The surface this nanobody comes to cover on bovine uteroglobin is almost entirely helical. It joins a stretch near the start of the target chain to one near its end, mixing hydrophobic side chains with polar and charged ones.

Target sequence: EVCPSLLYVLGNLIAGTPSSFEATLEPFSPDEDMKEATSQLKTLVDTLSPKAKDSMLELMMKIIQSPECA

Starting nanobody: QVQLQESGGGLVQAGGSLRLSCTTSGRTDSIIIISWFRQAPGEEREFVGAIIRSSGRTDYADSVKGRFTISRDNAKNTFYLQMNSLKTEDTAVYYCAALAPGEPPKAGSLFYWGQGTQVTVSS

Predicted structure:
Amino acid sequence: EVCPSLLYVLGNLIAGTPSSFEATLEPFSPDEDMKEATSQLKTLVDTLSPKAKDSMLELMMKIIQSPECA
Amino acid sequence: QVQLQESGGGLVQAGGSLRLSCTTSGRTDSIIIISWFRQAPGEEREFVGAIIRSSGRTDYADSVKGRFTISRDNAKNTFYLQMNSLKTEDTAVYYCAALAPGEPPKAGSLFYWGQGTQVTVSS
């Protein structure tokens, strides 16, 4: 299923380290441009306030409720 | 890296209450969400509710909203599922599960899972 992999990637984006996030992408064989873009995205996400990160996790909780993702 | 153990299951009459515990160990500071699921014989696993460890925010399946409450005790690395106004339909094995960043527990898995605890609601 796509949902488990995507939610795992998102969890690492929000609360993981740069290395743990990068590792979640390896099964999808990202090219160099994809790796650079997602590294820049991780850097930006790491600058978000704690409140913003908590809000993103709350949204993840709602996604996890989906029967297709459970 | 994260281990979970459920406890507190048992037999209870309809209308009664029961509190389940989920004790976590290992890299517990990496846990971002604790979820409760349940599974009745011959059925698919069903989401019950979840809590964000950092904020304490919770959400619940419609079937249990208003009856079940998830809470935490950070000092004991323990999460609770308070189940009130129990119905026979709530009979199931209840599992707690942790979403934690880092290496996944196994390929394709979203959560680290506990072993489950049986809850039986009699009429």
């Amino acid at each position: 299923e796509v949902c488990p992999s995507l939610l795992y990637v998102l969890g690492n984006l929000i609360a993981g380290t740069p290395s743990s996030f990068e590792a979640t992408l390896e099964p999808f064989s990202p090219d160099e441009d994809m790796k650079e873009a997602t590294s820049q995205l991780k850097t930006l996400v790491d600058t978000l306030s704690p409140k913003a990160k908590d809000s993103m996790l709350e949204l993840m909780m709602k996604i996890i409720q989906s029967p297709e993702c459970a | 890296q994260v281990q979970l153990q459920e406890s507190g299951g048992g037999l209870v009459q309809a209308g009664g209450s029961l509190r389940l515990s989920c004790t976590t160990s290992g890299r517990t500071d990496s846990i971002i969400i604790i979820s409760w699921f349940r599974q009745a014989p011959g059925e698919e696993r069903e989401f019950v509710g979840a809590i964000i460890r950092s904020s304490g925010r919770t959400d619940y399946a419609d079937s249990v909203k208003g009856r079940f409450t998830i809470s935490r005790d950070n000092a004991k690395n323990t999460f609770y599922l308070q189940m009130n106004s129990l119905k026979t339909e709530d009979t199931a094995v209840y599992y707690c599960a942790a979403l934690a960043p880092g290496e996944p527990p196994k390929a394709g898995s979203l959560f680290y899972w506990g072993q489950g605890t049986q809850v039986t609601v009699s009429s």

All structures and binding effects described here are computed predictions, and none is a laboratory measurement. Residues are numbered sequentially along each chain, not by an antibody scheme. The starting design, our first baseline, has no reliable placement on the target.

Problem: What happens with E to K at position 103, in the binder's CDR3 loop?

Solution: The calculation rates both designs equally poorly, and the baseline stays. Reversing this charge leaves the nanobody without a dependable pose, so there are no contacts to interpret.

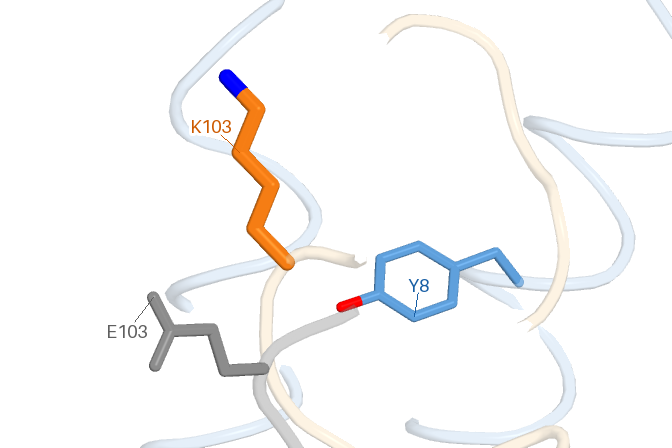
E to K at position 103 is shown with target Y8, with the old side chain gray, the new one orange and the target's residues blue. Only one of the repeated predictions is pictured each time, with dashes for its possible hydrogen bonds; a bond that most other predictions lack is treated as absent in the text.

Problem: What about I to N at position 32 in CDR1, D to Q at position 59 in CDR2, and P to W at position 101 in CDR3?

Solution: This step fares just as poorly in silico and is dropped. Two amides and a large aromatic ring still yield no trustworthy placement.

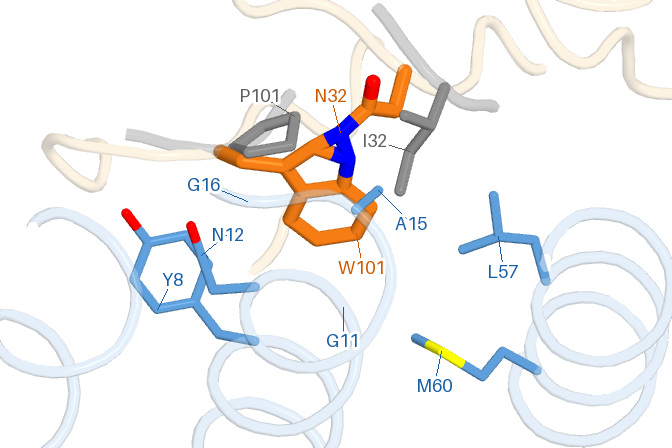
P to W at position 101 and I to N at position 32, with target Y8, N12, A15 and L57.

Problem: How does P to V at position 101 fare alone?

Solution: Computed binding goes up, making this the baseline. A pose emerges, with binder V101 resting against target N12, A15 and G16. A compact hydrophobic branch plausibly suits this patch of small residues, and losing proline may also free the loop's backbone.

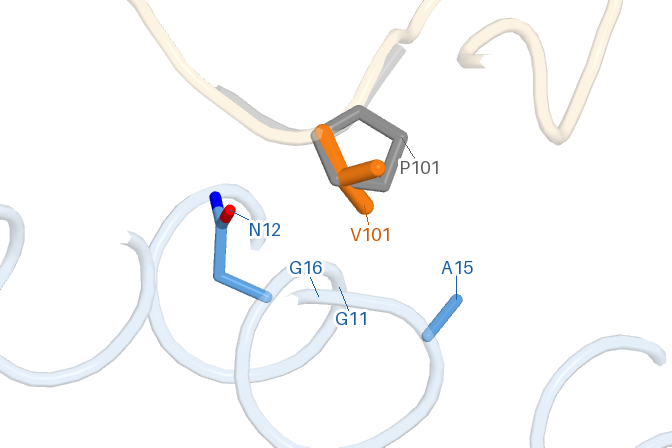
P to V at position 101, with target G11, N12, A15 and G16.

Problem: What follows from I to L at position 32, R to K at position 57 in CDR2, and V to S at position 101?

Solution: Computed binding holds about level, and the baseline stays. Binder L32 reaches target A15 as well as G11, and binder K57 preserves the salt bridge to target E58. Binder S101, however, only grazes the patch valine covers. Gains and losses may cancel.

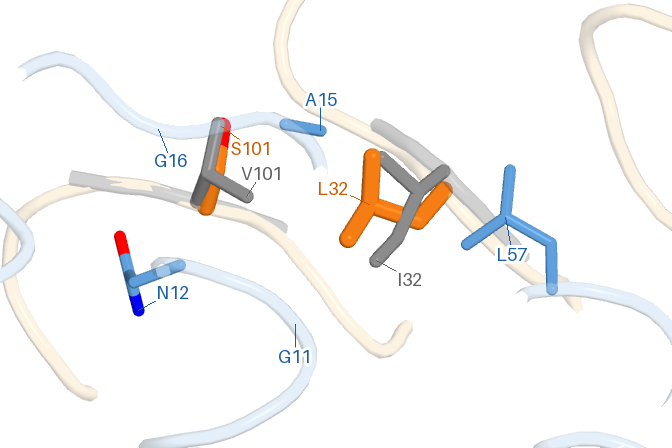
V to S at position 101 and I to L at position 32, with target G11, N12, A15 and G16.

Problem: Within CDR3, what comes of P to R at position 104, S to D at position 109, and L to A at position 110?

Solution: The trio is strongly favored by the calculation and is carried forward. Where proline simply leans on target Y8, binder R104 adds a backbone hydrogen bond to it and a hydrogen bond to target S5. Binder D109 brushes target P4, while the smaller A110 keeps target P4 but gives up L7 and Y8. This step cannot tell us which change matters.

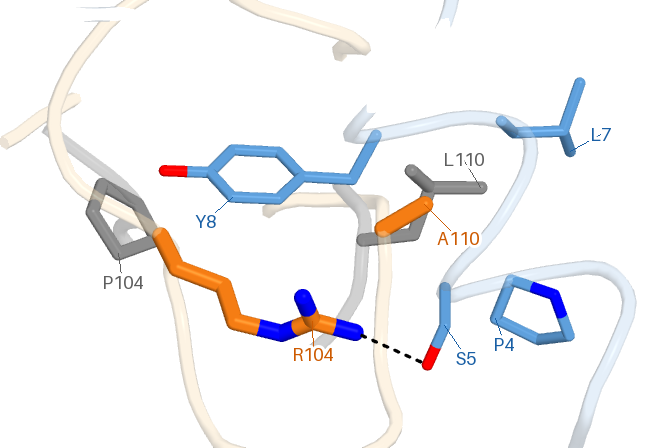
L to A at position 110 and P to R at position 104, with target P4, S5, L7 and Y8.

Problem: Staying in CDR3, what about L to S at position 99, V to S at position 101, and R to P at position 104?

Solution: The design underperforms the baseline in silico. Binder S101 loses valine's snug fit against target N12, A15 and G16, P104 loses arginine's hydrogen bonds, and S99 puts a hydroxyl near the target's hydrophobic M60 and I64. The cost may be shared.

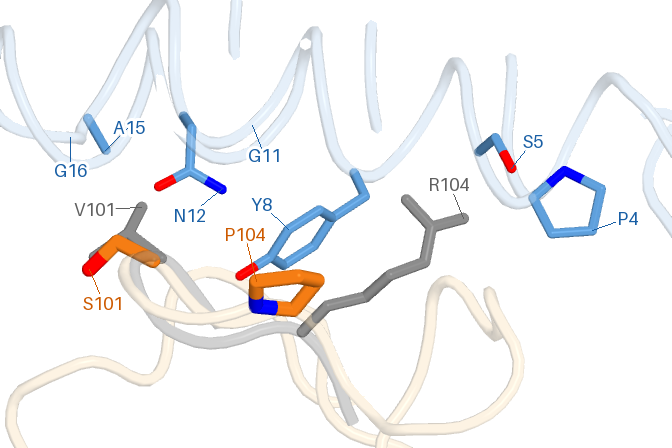
V to S at position 101 and R to P at position 104, with target S5, Y8, N12 and A15.

Problem: How does this loop take A to K at position 100, E to M at position 103, and R to V at position 104?

Solution: Computed binding goes down. Binder K100 settles against target Y8, and M103 reaches target S20 and A23. Yet binder V104 lacks arginine's hydrogen bonds, and V101 slips off target G16. The new packing apparently fails to repay the disturbance.

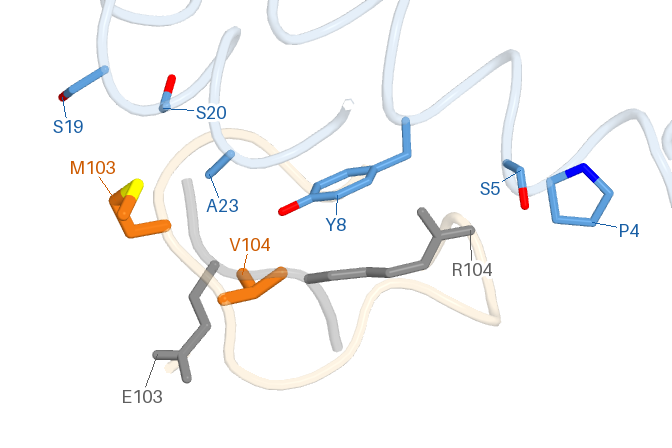
R to V at position 104 and E to M at position 103, with target S5, Y8, S20 and A23.

Problem: What does R to K at position 57 do by itself?

Solution: It outperforms in silico and joins the baseline. Arginine forms a salt bridge with target E58, whereas lysine pairs with both D54 and E58. The charge is unchanged, so the benefit probably comes from how the shorter side chain sits between two acids one helical turn apart.

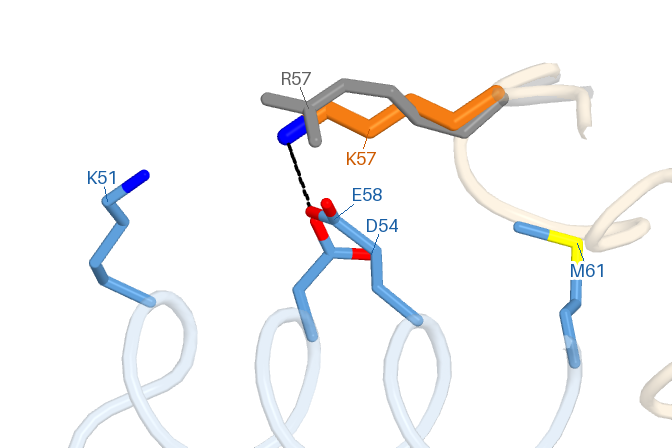
R to K at position 57, with target D54 and E58.

Problem: What results from L to W at position 99, R to P at position 104, and A to I at position 110?

Solution: The calculation strongly disfavors them. Binder W99 presses on target L7, Y8, G11, M60 and I64, where leucine makes only glancing contact, and I110 adds target L7. But the hydrogen bonds from position 104 vanish, and binder I33 and F47 lose target I64. Added bulk may displace the rest of the binding face.

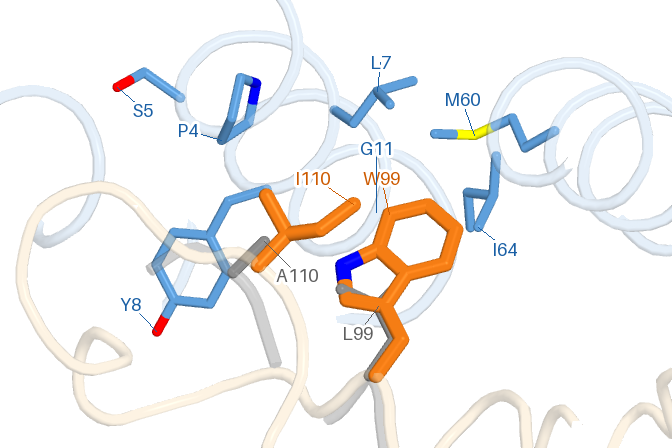
L to W at position 99 and A to I at position 110, with target L7, Y8, M60 and I64.

Problem: And I to S at position 33 in CDR1, with I to W at position 52 and D to Y at position 59 in CDR2?

Solution: Computed binding falls steeply, and no reliable pose remains. In the baseline, all three binder residues lie against target M61, and D59 also forms a salt bridge with target K62. Shrinking one while enlarging the others probably spoils this close fit.

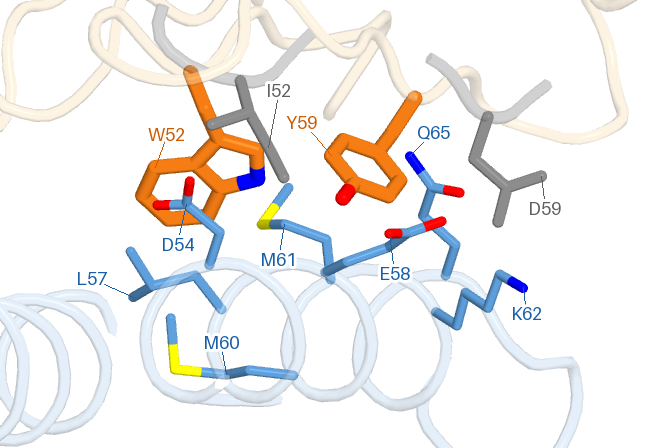
D to Y at position 59 and I to W at position 52, with target L57, E58, M61 and K62.

Problem: Where do I to F at position 32, K to N at position 57, and D to L at position 109 lead?

Solution: The design underperforms by a wide margin in silico, and its placement becomes uncertain. Neutral asparagine cannot replace lysine's salt bridges to target D54 and E58, and phenylalanine may crowd target G11 and A15. Leucine also removes a charge near target P4. Any of these could contribute.

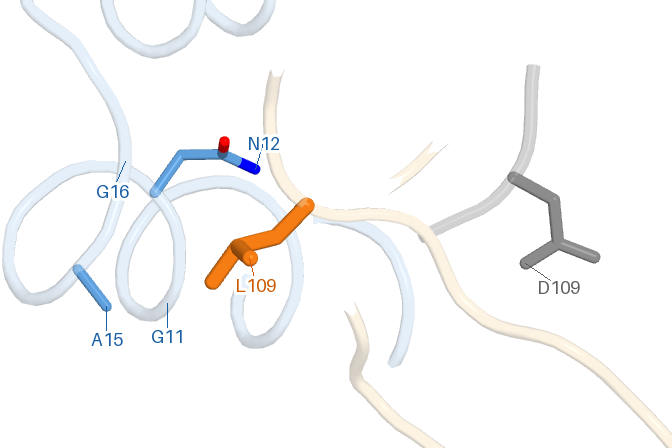
D to L at position 109, with the old binder laid onto the new pose and target G11, N12, A15 and G16 drawn.

Problem: What is the effect of G to K at position 108, in CDR3?

Solution: It is probably disfavored by the calculation. Glycine skims target P4, while lysine lies against target E1 without a salt bridge. These contacts explain little, though the loop may need glycine's flexibility.

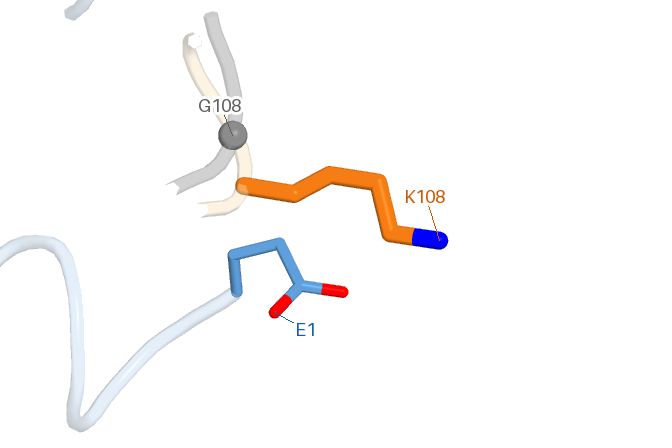
G to K at position 108, with target E1.

Problem: What about S to W at position 55 in CDR2, L to I at position 99, and D to L at position 109?

Solution: Computed binding drops sharply, leaving no dependable pose. Binder S55 hydrogen bonds to target D54 in the baseline, a role that bulky tryptophan is unlikely to fill. The other two positions touch the target only lightly, but L109 appears in both this collapse and an earlier one, so it remains suspect.

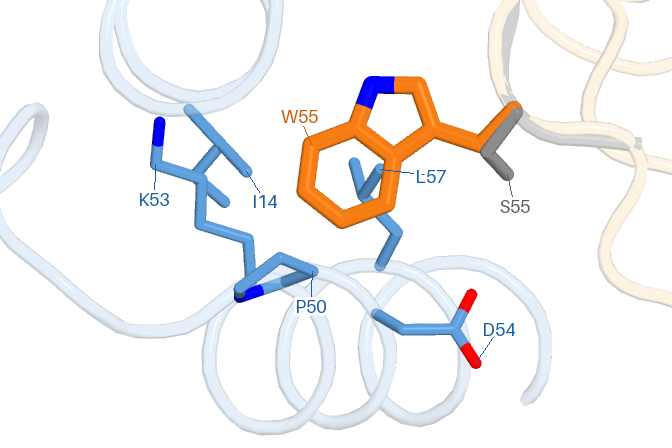
S to W at position 55, with the old binder laid onto the new pose and target P50, K53, D54 and L57 drawn.

Problem: What happens when R to P at position 104 is the only change?

Solution: The calculation sees little difference, and the baseline keeps arginine. The hydrogen bonds to target S5 and Y8 disappear, but proline still rests on Y8, and binder L99 closes in on target L7 and Y8. Those bonds thus seem dispensable, suggesting that the earlier gain and losses involving position 104 owe much to the accompanying changes.

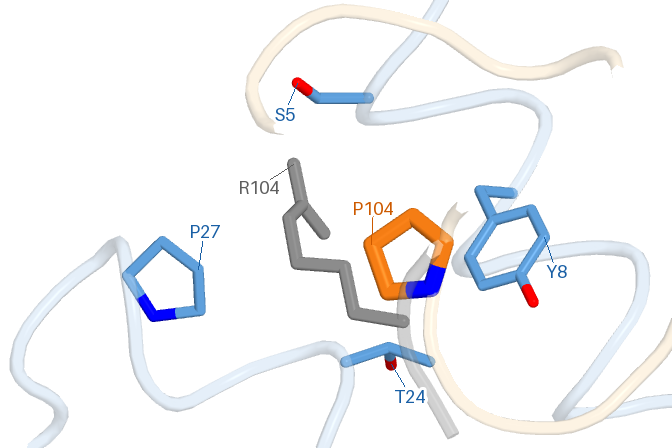
R to P at position 104, with target S5 and Y8.

Problem: How does CDR2 respond to S to Y at position 54, K to H at position 57, and D to V at position 59?

Solution: This step is heavily disfavored by the calculation. Binder H57 scarcely reaches target D54 and E58, and V59 cannot pair with target K62, while binder Y54 makes only faint contact. Binder I52 also loses target M61, and I33 and F47 lose target I64. The salt bridges may help keep the hydrophobic contacts aligned.

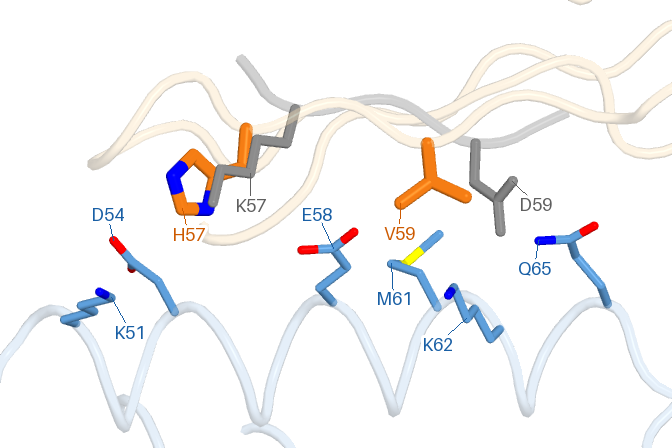
D to V at position 59 and K to H at position 57, with target D54, E58, M61 and K62.

Problem: What does D to Y at position 109 bring?

Solution: Computed binding goes down slightly. A light touch on target P4 gives way to one on Y8, and binder V101 trades target G16 for G11. The contacts offer no clear cause.

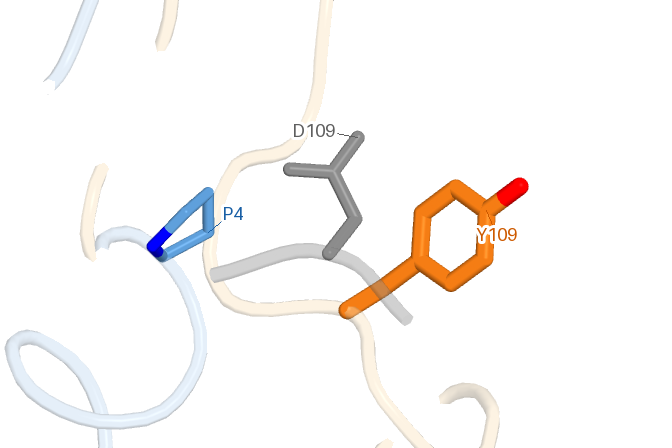
D to Y at position 109, with target P4.

The best design overall is the baseline set at the eighth step, carrying K57, V101, R104, D109 and A110. It far outperforms the start in silico, with a moderately confident predicted interface.

Final nanobody: QVQLQESGGGLVQAGGSLRLSCTTSGRTDSIIIISWFRQAPGEEREFVGAIIRSSGKTDYADSVKGRFTISRDNAKNTFYLQMNSLKTEDTAVYYCAALAVGERPKAGDAFYWGQGTQVTVSS

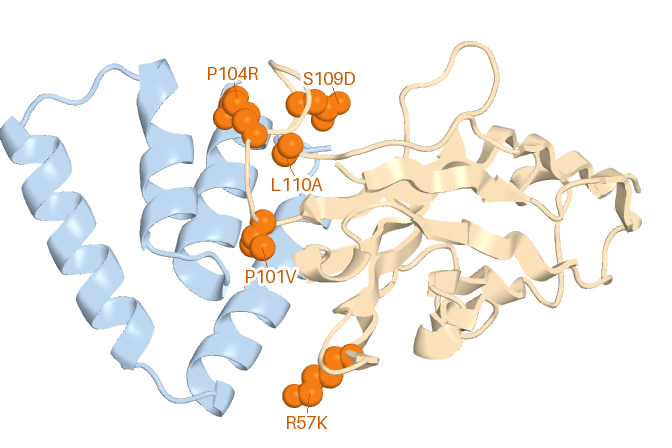
The whole final complex, with the target pale blue, the binder pale orange and side chains that differ from the start as orange spheres.

What, then, does this target want? The predictions favor hydrophobic binder residues I33, F47, A50, I52 and F111 over the target's L57, M61 and I64, bordered by matching polar partners. Binder K57 pairs with target D54 and E58, binder D59 with target K62, and binder S55 with target D54.

Across the site, they favor modest aliphatic side chains at binder positions 32 and 101, against the target's G11, N12, A15 and G16, while the backbone of binder G102 hydrogen bonds to target Y8 and N12. Binder position 104 accepts arginine or proline, and G108, D109 and A110 are worth keeping near target P4. Valine at 101 and lysine at 57 have the clearest individual support. The predictions discourage combinations that remove the CDR2 salt bridges or force large aromatic rings into the interface, even when those rings make new contacts.